The target is a helix-turn-helix domain-containing protein.

Target sequence: MDAPEPSLTRHAALEPLLSVTELADYLGVPVQTVYDWRVHGKGPRAYRFGRRIKFAVSDVAAWLEARRDPPPSPPPGPVVPRRG

Starting minibinder: PKELVERIAKEVLADRLADARRLGRPFDSEQADKFADQLERRLRKLEPSAEVLLEEDPKIGIYDFLIYYGRNVYVATIKEKDGNVTFEFWEVPQ

This is the structural model for those sequences.
């Protein structure tokens, strides 16, 4: 079992955490929108610290990736049959 | 239930402001924590599953309380500036 102080160094890659206000500002949406996401089980995963909610940047990034609008379908190129 | 929760929140705010005045300090994060604690306790007497979360930006004196009450969710916003406090209350649409 690692010593407590060294265990903090094993978390040296800890990510910045965003408040609800910071997340809303980052995404360019009203704070009320983030509250709506929270209420409806949408939005990034969050940490709870007592009564406060924070978001890790990696969880926000994962959530954003899942929300990508599909790219426009490219014109059909030369047909290259897949093996089957 | 919106009107009831809002009335209770206003009563709790009055208590917190009286306490802040007695301490000679403006409404701050410590009072916001106490507000959430007191509000949650009062609401749980009526709705045992009630929960109050706090989102705050104390540098600009804004404190949002996300209030889960039954199937409804409300937001109480307390803004403090130069010892003055305003209160807003709204329901998150379902």
């Amino acid at each position: 079992m690692d010593a407590p102080e060294p265990s903090l160094t094993r978390h040296a890659a800890l990510e910045p955490l965003l408040s609800v206000t910071e997340l809303a500002d980052y995404l360019g949406v009203p704070v009320q929108t983030v509250y709506d996401w929270r209420v409806h089980g949408k939005g990034p995963r969050a940490y709870r610290f007592g009564r406060r909610i924070k978001f890790a940047v990696s969880d926000v990034a994962a959530w954003l990736e899942a929300r990508r609008d599909p790219p426009p379908s490219p014109p059909p190129g030369p047909v290259v049959p897949r093996r089957g | 239930p919106k009107e009831l929760v809002e009335r209770i929140a206003k009563e709790v705010l009055a208590d917190r402001l009286a306490d802040a005045r007695r301490l000679g300090r403006p409404f701050d994060s410590e009072q916001a924590d106490k507000f959430a604690d007191q509000l949650e306790r009062r609401l749980r007497k009526l709705e045992p599953s009630a929960e109050v979360l706090l989102e705050e930006d104390p540098k600009i004196g804004i404190y949002d309380f996300l209030i889960y009450y039954g199937r409804n969710v409300y937001v109480a916003t307390i803004k403090e500036k130069d010892g003055n406090v305003t209160f807003e209350f709204w329901e998150v649409p379902q």

All structures and binding effects here are predictions from modelled interfaces, not measurements.

## Round 1: Val92Ile

The predicted effect of Val92Ile on binding is favorable. Position 92 sits in a binder loop, where both valine and isoleucine rest against Val39 on a target helix. Isoleucine keeps the branched, nonpolar shape and adds one carbon, so it probably fills the space beside that valine more snugly. The change goes into the working design, the best variant so far and the reference for the next round.

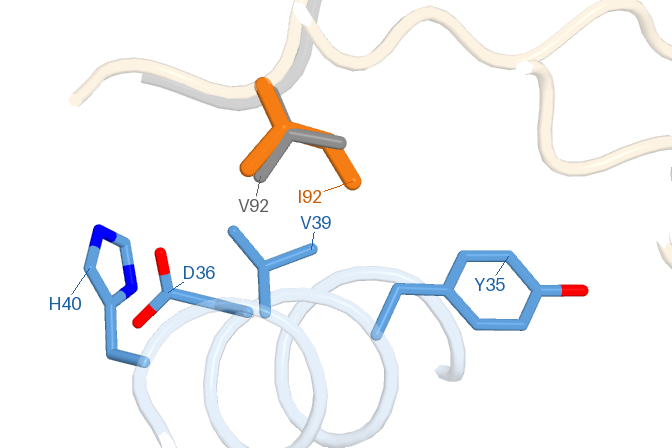
Val92Ile near target Tyr35, Asp36, Val39 and His40, with the old side chain in gray, the new one in orange and target residues in blue. These views use one predicted model apiece and draw its polar contacts as dashes; the text goes by what most predictions agree on, which may be fewer bonds.

## Round 2: Asp64Ser

With Asp64Ser, predicted affinity decreases relative to the working design. Asp64, on the binder's second strand, both hydrogen-bonds to target Tyr35 and lies against it. Serine has a hydroxyl that could in principle make such a bond, but it is shorter and only grazes the tyrosine. The lost reach is the likely cost, and Asp64 stays.

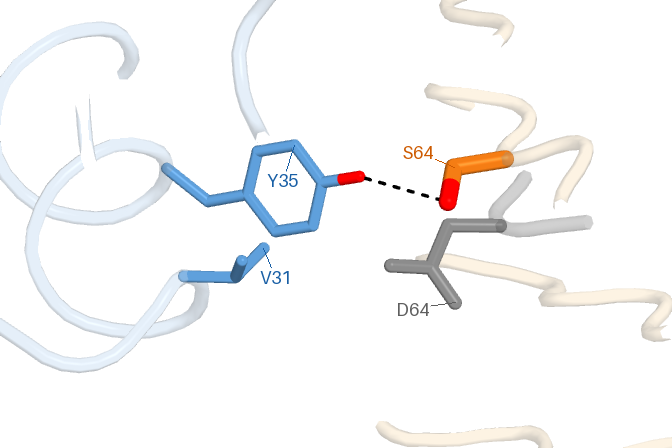
Asp64Ser with target Val31 and Tyr35.

## Round 3: Ala36Tyr

Ala36Tyr is modelled as a strongly affinity-reducing change. Ala36, on the binder's second helix, sits against target Arg51. Tyrosine touches the arginine too, but binder Glu40 loses its salt bridge to it and binder Val52 loses its backbone hydrogen bond. The large ring seems to crowd Arg51 away from its polar partners, so the working design keeps alanine.

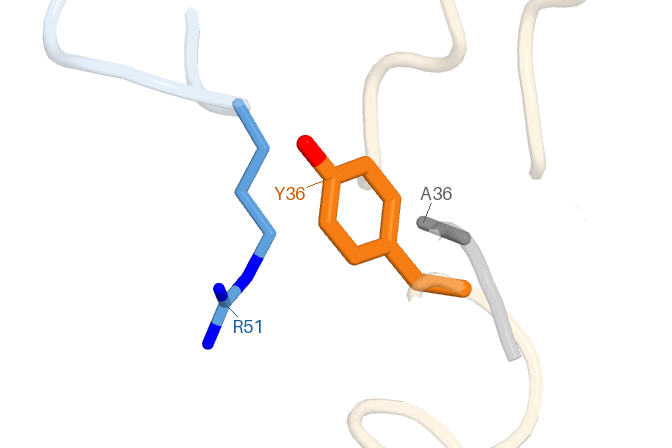
Ala36Tyr beside target Arg51.

## Round 4: Phe65Ala

Phe65Ala has a favorable effect on computed binding. Neither residue at this second-strand position makes a lasting contact with the target, but elsewhere the backbone of binder Glu56 gains a hydrogen bond to target Thr21. Removing the ring may let the sheet settle differently against the target, though the contacts don't establish that. Ala65 is carried forward alongside Ile92.

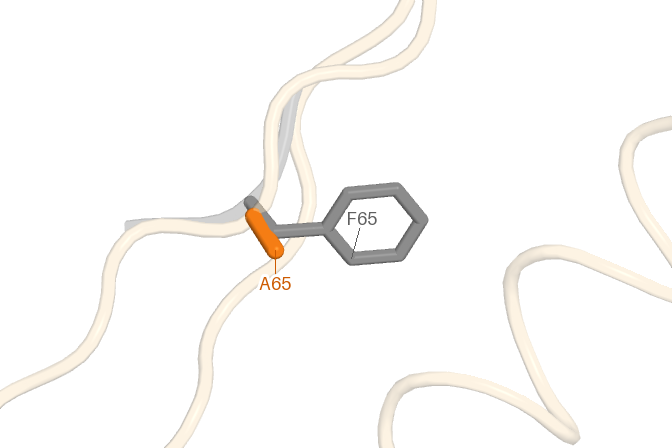
Phe65Ala, with no target residue close enough to be drawn.

## Round 5: Asp57Asn

Predicted affinity is about the same following Asp57Asn. Asp57, on the binder's first strand, leans on target Thr21, and asparagine does likewise. The two side chains are nearly identical in size, which suggests that this contact has little use for the negative charge. The working design retains Asp57.

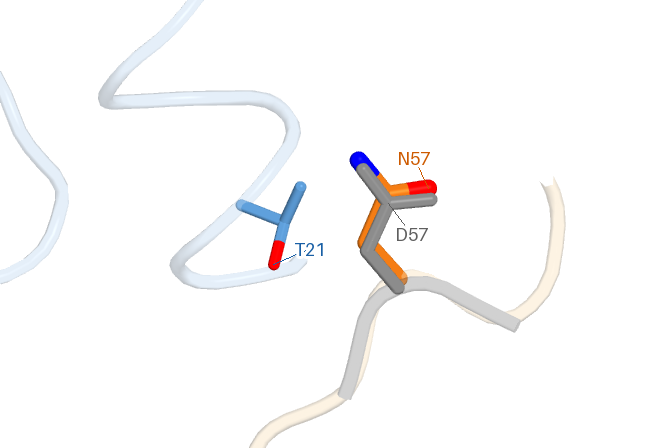
Asp57Asn next to target Thr21.

## Round 6: Leu66Phe

In the modelled complex, Leu66Phe reduces affinity by a wide margin. Leu66, on the second strand, is one of several binder residues gathered around target Tyr35. Phenylalanine still meets the tyrosine, but binder Asp64 loses both its hydrogen bond and its packing there, and binder Val75 loses contact as well. A rigid ring apparently takes up room that those neighbors need. Leu66 stays.

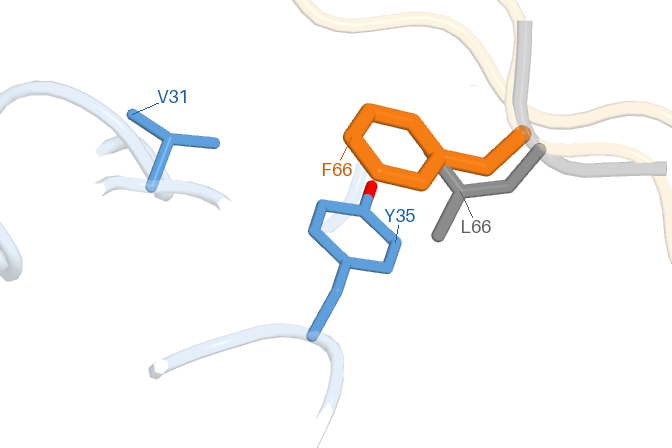
Leu66Phe with target Val31 and Tyr35.

## Round 7: Asp64Gly

The predicted effect of Asp64Gly is severely detrimental. Glycine gives up the hydrogen bond to target Tyr35 and nearly all contact with it, and the bond from binder Glu56 to target Thr21 also disappears. Binder Ile92 picks up contact with Tyr35 without making up the difference.

Serine and glycine both fall short of the tyrosine. Glycine may cost more because it also makes the strand more flexible. Asp64 is kept.

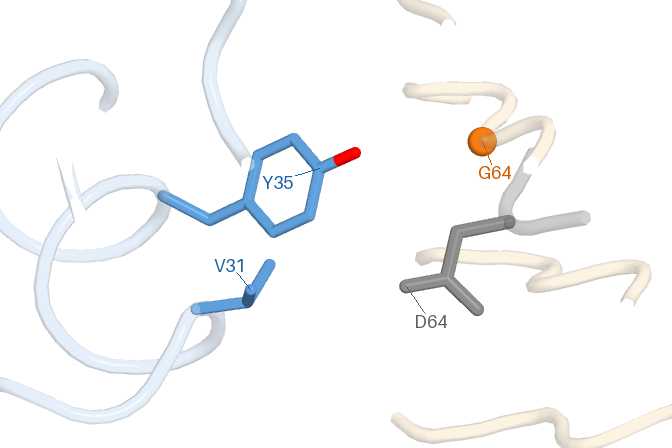
Asp64Gly near target Val31 and Tyr35.

## Round 8: Val52Ile

After Val52Ile, computed affinity is essentially maintained. This first-strand residue hydrogen-bonds to target Arg51 through its backbone, and isoleucine preserves the bond. Both side chains are beta-branched and well suited to a strand, so the extra carbon plausibly makes little difference to a main-chain contact. Val52 remains in the working design.

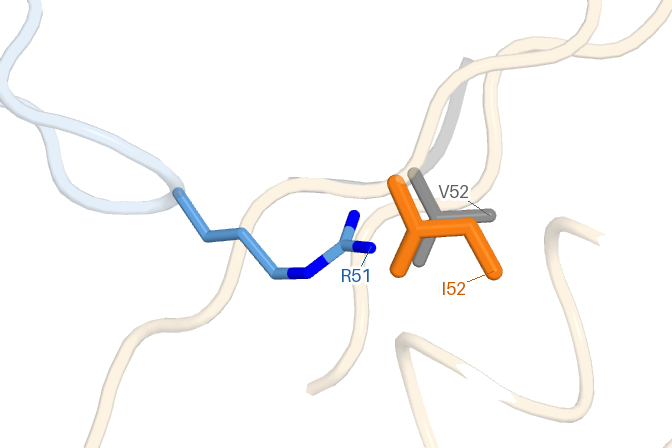
Val52Ile beside target Arg51.

## Round 9: Leu54Ile

Leu54Ile is predicted to be an affinity-neutral change. Leu54, also on the first strand, makes a backbone-to-backbone hydrogen bond with target Arg51 and lies against both Arg51 and Arg52. Isoleucine reproduces all of this, so the site seems to accept the same nonpolar volume with different branching. Leu54 is retained.

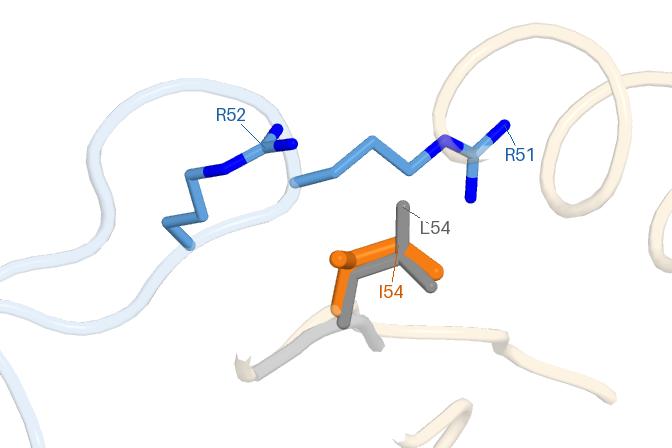
Leu54Ile with target Arg51 and Arg52.

## Round 10: Val75Phe

Val75Phe is highly detrimental to modelled binding. From the binder's third strand, Val75 touches target Tyr35, as does its replacement. With phenylalanine present, however, Tyr35 loses its hydrogen bond from binder Asp64 and its contact with binder Trp90. A new contact between binder Leu66 and target Val39 doesn't compensate. As at position 66, an added ring probably overfills the space around the tyrosine, and the change is dropped.

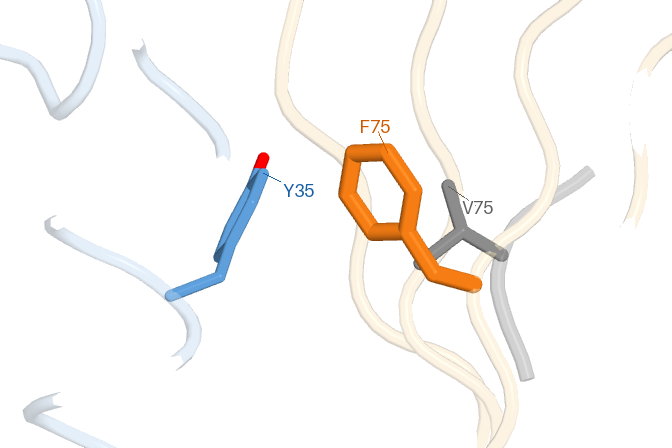
Val75Phe next to target Tyr35.

## Round 11: Asp37Glu

Expected affinity holds roughly steady with Asp37Glu. Asp37, on the binder's second helix, forms a salt bridge with target Arg51, whereas the longer glutamate hardly meets it. Binder Leu54 also stops packing against that arginine. The contacts don't explain why these losses cost so little, although Arg51 does keep other partners, including binder Glu40. The working design stays with Asp37.

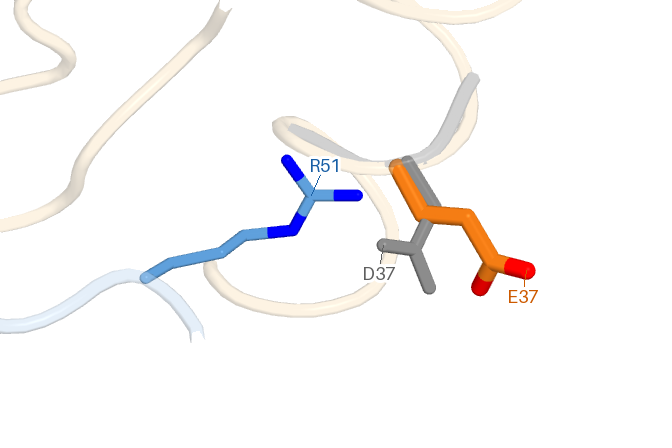
Asp37Glu near target Arg51.

## Round 12: Glu56Trp

Glu56Trp is an affinity-reducing change in the predictions. Glu56, on the first strand, has a salt bridge to target Arg52 and a backbone hydrogen bond to target Thr21. Tryptophan lies against Arg52 but makes neither bond, and binder Leu54 loses its own contact with that arginine.

Binder Glu55 gains a hydrogen bond to target Ser19, and binder Ile92 reaches target Tyr35. Even so, an opposite charge appears to serve Arg52 better than a broad ring, and Glu56 stays.

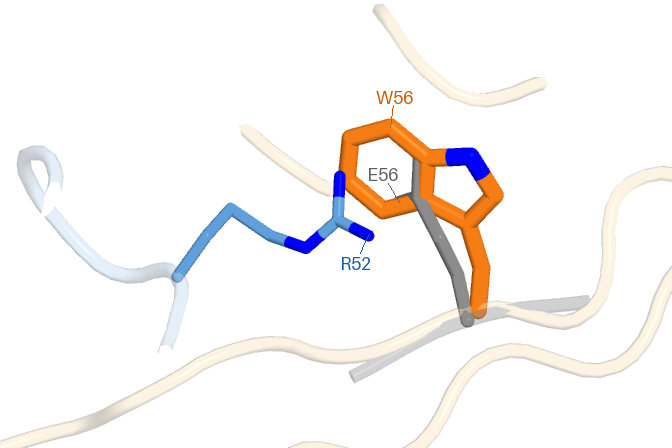
Glu56Trp beside target Arg52.

## Round 13: Ile92Trp

The effect of Ile92Trp on predicted binding is strongly unfavorable. Where isoleucine touches target Val39, tryptophan spreads from the loop across Gln32, Tyr35, Asp36 and Val39, and hydrogen-bonds to Asp36. Meanwhile binder Trp90 loses its hold on target Gln32 and Tyr35, and binder Val75 also parts from Tyr35.

The new ring seems to win its contacts by displacing better-placed neighbors. This position appears to have room for the small step from valine to isoleucine but not for tryptophan, and Ile92 is kept.

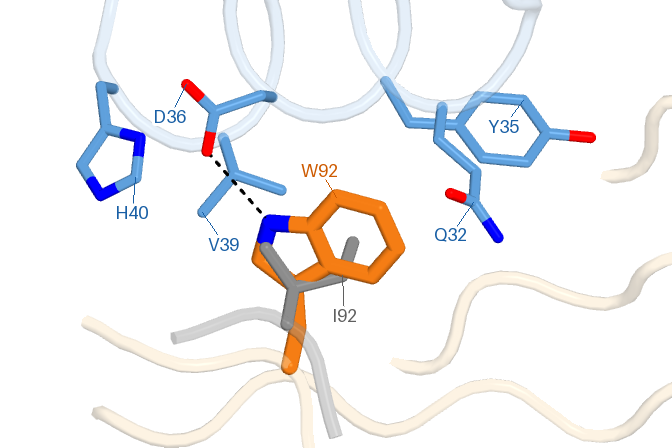
Ile92Trp with target Gln32, Tyr35, Asp36, Val39 and His40.

## Round 14: Leu66Ala

Computed affinity falls sharply following Leu66Ala. Alanine still touches target Tyr35 from the second strand, but it offers much less nonpolar surface, and binder Trp90 loses contact with the tyrosine. Taken with the phenylalanine result, this suggests a narrow size window, with leucine large enough to support the cluster without crowding it. Leu66 remains.

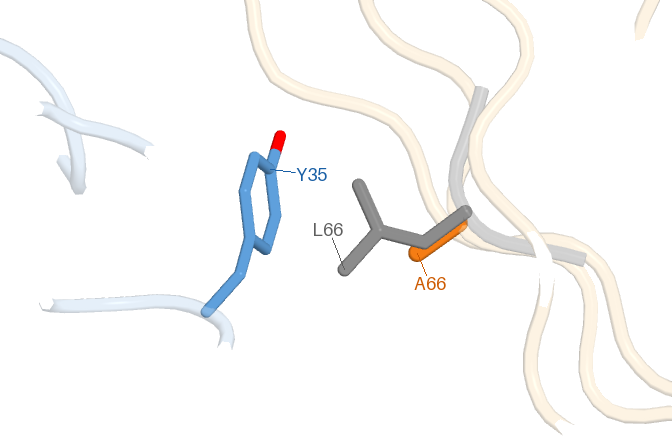
Leu66Ala next to target Tyr35.

## Round 15: Glu51Lys

The Glu51Lys variant is predicted to bind far more weakly. Glu51, on the binder's first strand, forms a salt bridge with target Arg48, and lysine puts a positive charge beside that arginine instead. Binder Leu53 also comes away from target Arg48 and Ile53, as though repulsion loosens this stretch of the interface. An added contact between binder Ile92 and target Tyr35 doesn't rescue it, so Glu51 stays.

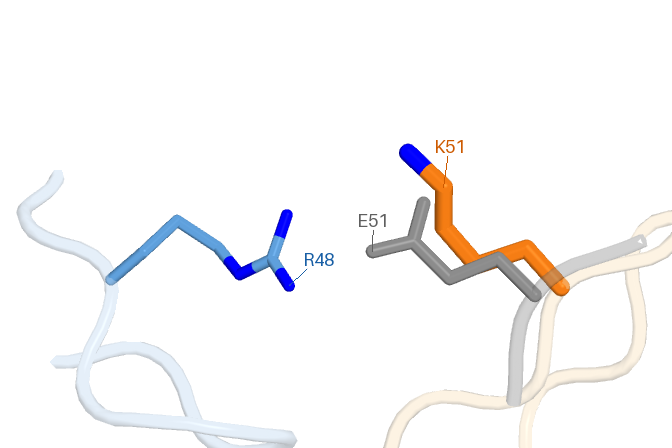
Glu51Lys near target Arg48.

## Round 16: Val52Met

Val52Met has a neutral effect on modelled binding. The backbone hydrogen bond to target Arg51 survives, just as it does with isoleucine. Methionine is longer and unbranched, which strengthens the inference that this strand position contributes mainly through its main chain. The working design keeps valine.

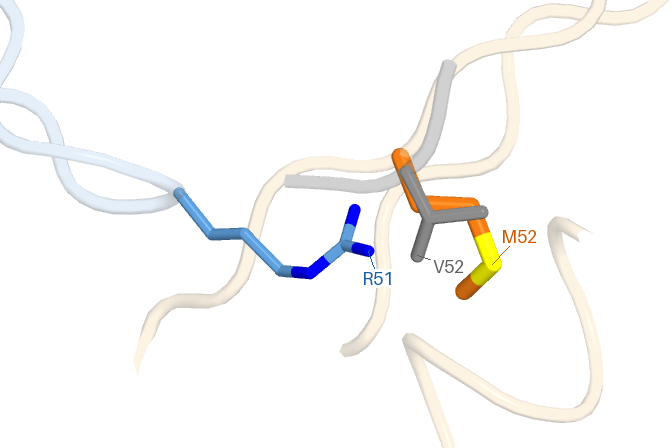
Val52Met beside target Arg51.

## Round 17: Glu55Asn

Predicted affinity increases with Glu55Asn. In the working design, Glu55 on the first strand lies against target Val20 and Tyr35 and hydrogen-bonds to the backbone of target Ile53. Asparagine keeps the packing and trades that bond for hydrogen bonds to the target's Thr21 backbone, Thr21 side chain and Tyr35. Elsewhere, binder Tyr68 gains a hydrogen bond to target Arg38.

A short, neutral amide can both donate and accept hydrogen bonds, which probably suits this group of hydroxyls and backbone atoms. Asn55 joins the working design.

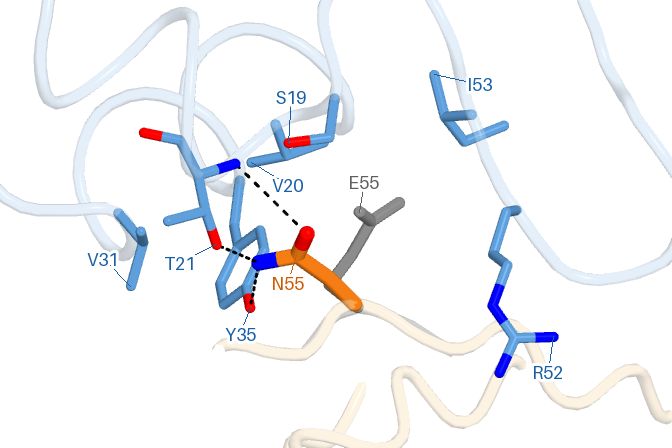
Glu55Asn among target Ser19, Val20, Thr21, Val31, Tyr35, Arg52 and Ile53.

## Round 18: Asn55Asp

Asn55Asp is computed to be an affinity-reducing change. Aspartate keeps the packing on target Val20 and Tyr35 and the bonds to Thr21, and adds one to the Val20 backbone. It loses the hydrogen bond to Tyr35, however, and the bonds from binder Glu56 to target Thr21 and from binder Tyr68 to target Arg38 go too.

Since asparagine outranks both acids, shorter length alone is unlikely to explain its advantage. Its donor group or its lack of charge probably matters, and Asn55 is kept.

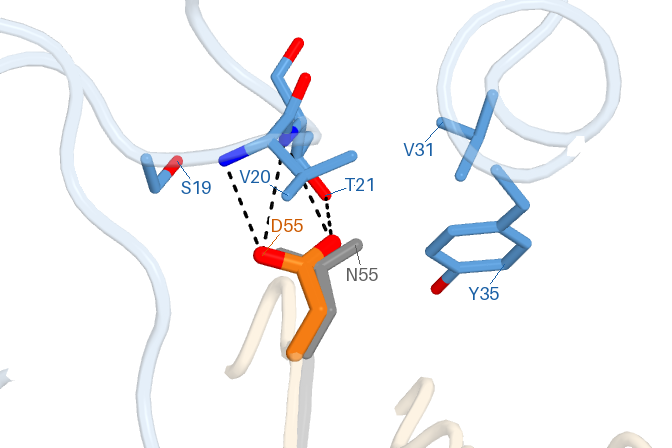
Asn55Asp with target Ser19, Val20, Thr21, Val31 and Tyr35.

## The resulting design and what the target wants

The best design of the series carries Glu55Asn+Phe65Ala+Val92Ile. It is predicted to bind far better than the starting sequence, and its interface is modelled with confidence.

Final sequence: PKELVERIAKEVLADRLADARRLGRPFDSEQADKFADQLERRLRKLEPSAEVLLNEDPKIGIYDALIYYGRNVYVATIKEKDGNVTFEFWEIPQ

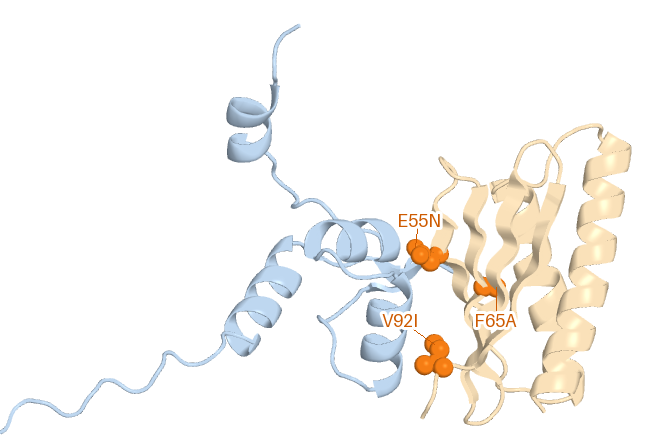
The whole final complex, with the target in pale blue, the binder in pale orange and the changed side chains Asn55, Ala65 and Ile92 as orange spheres.

The predictions favor a closely fitted cluster around target Tyr35. On the binder, that means a hydrogen-bonding aspartate at 64, leucine at 66, a compact valine at 75 and an undisturbed Trp90, with isoleucine at 92 covering target Val39. A neutral amide at binder position 55 links target Tyr35 to Thr21, and alanine is preferred to phenylalanine at binder position 65, apparently for an indirect reason.

Along the target's arginines, the predictions favor acidic partners, particularly binder Glu51 for Arg48 and Glu56 for Arg52. Target Arg51 is held by binder Asp37, Glu40 and the backbone at 52 and 54, with a small residue at 36 leaving it room. Binder positions 37, 52, 54 and 57 tolerate the conservative changes tried without gaining from them.

For predicted binding, the things to avoid on the binder are aromatic bulk at 36, 56, 66, 75 or 92, shorter side chains at 64 or 66, an acid at 55 and a positive charge at 51. Judge a larger side chain by what its neighbors lose as well as by what it touches.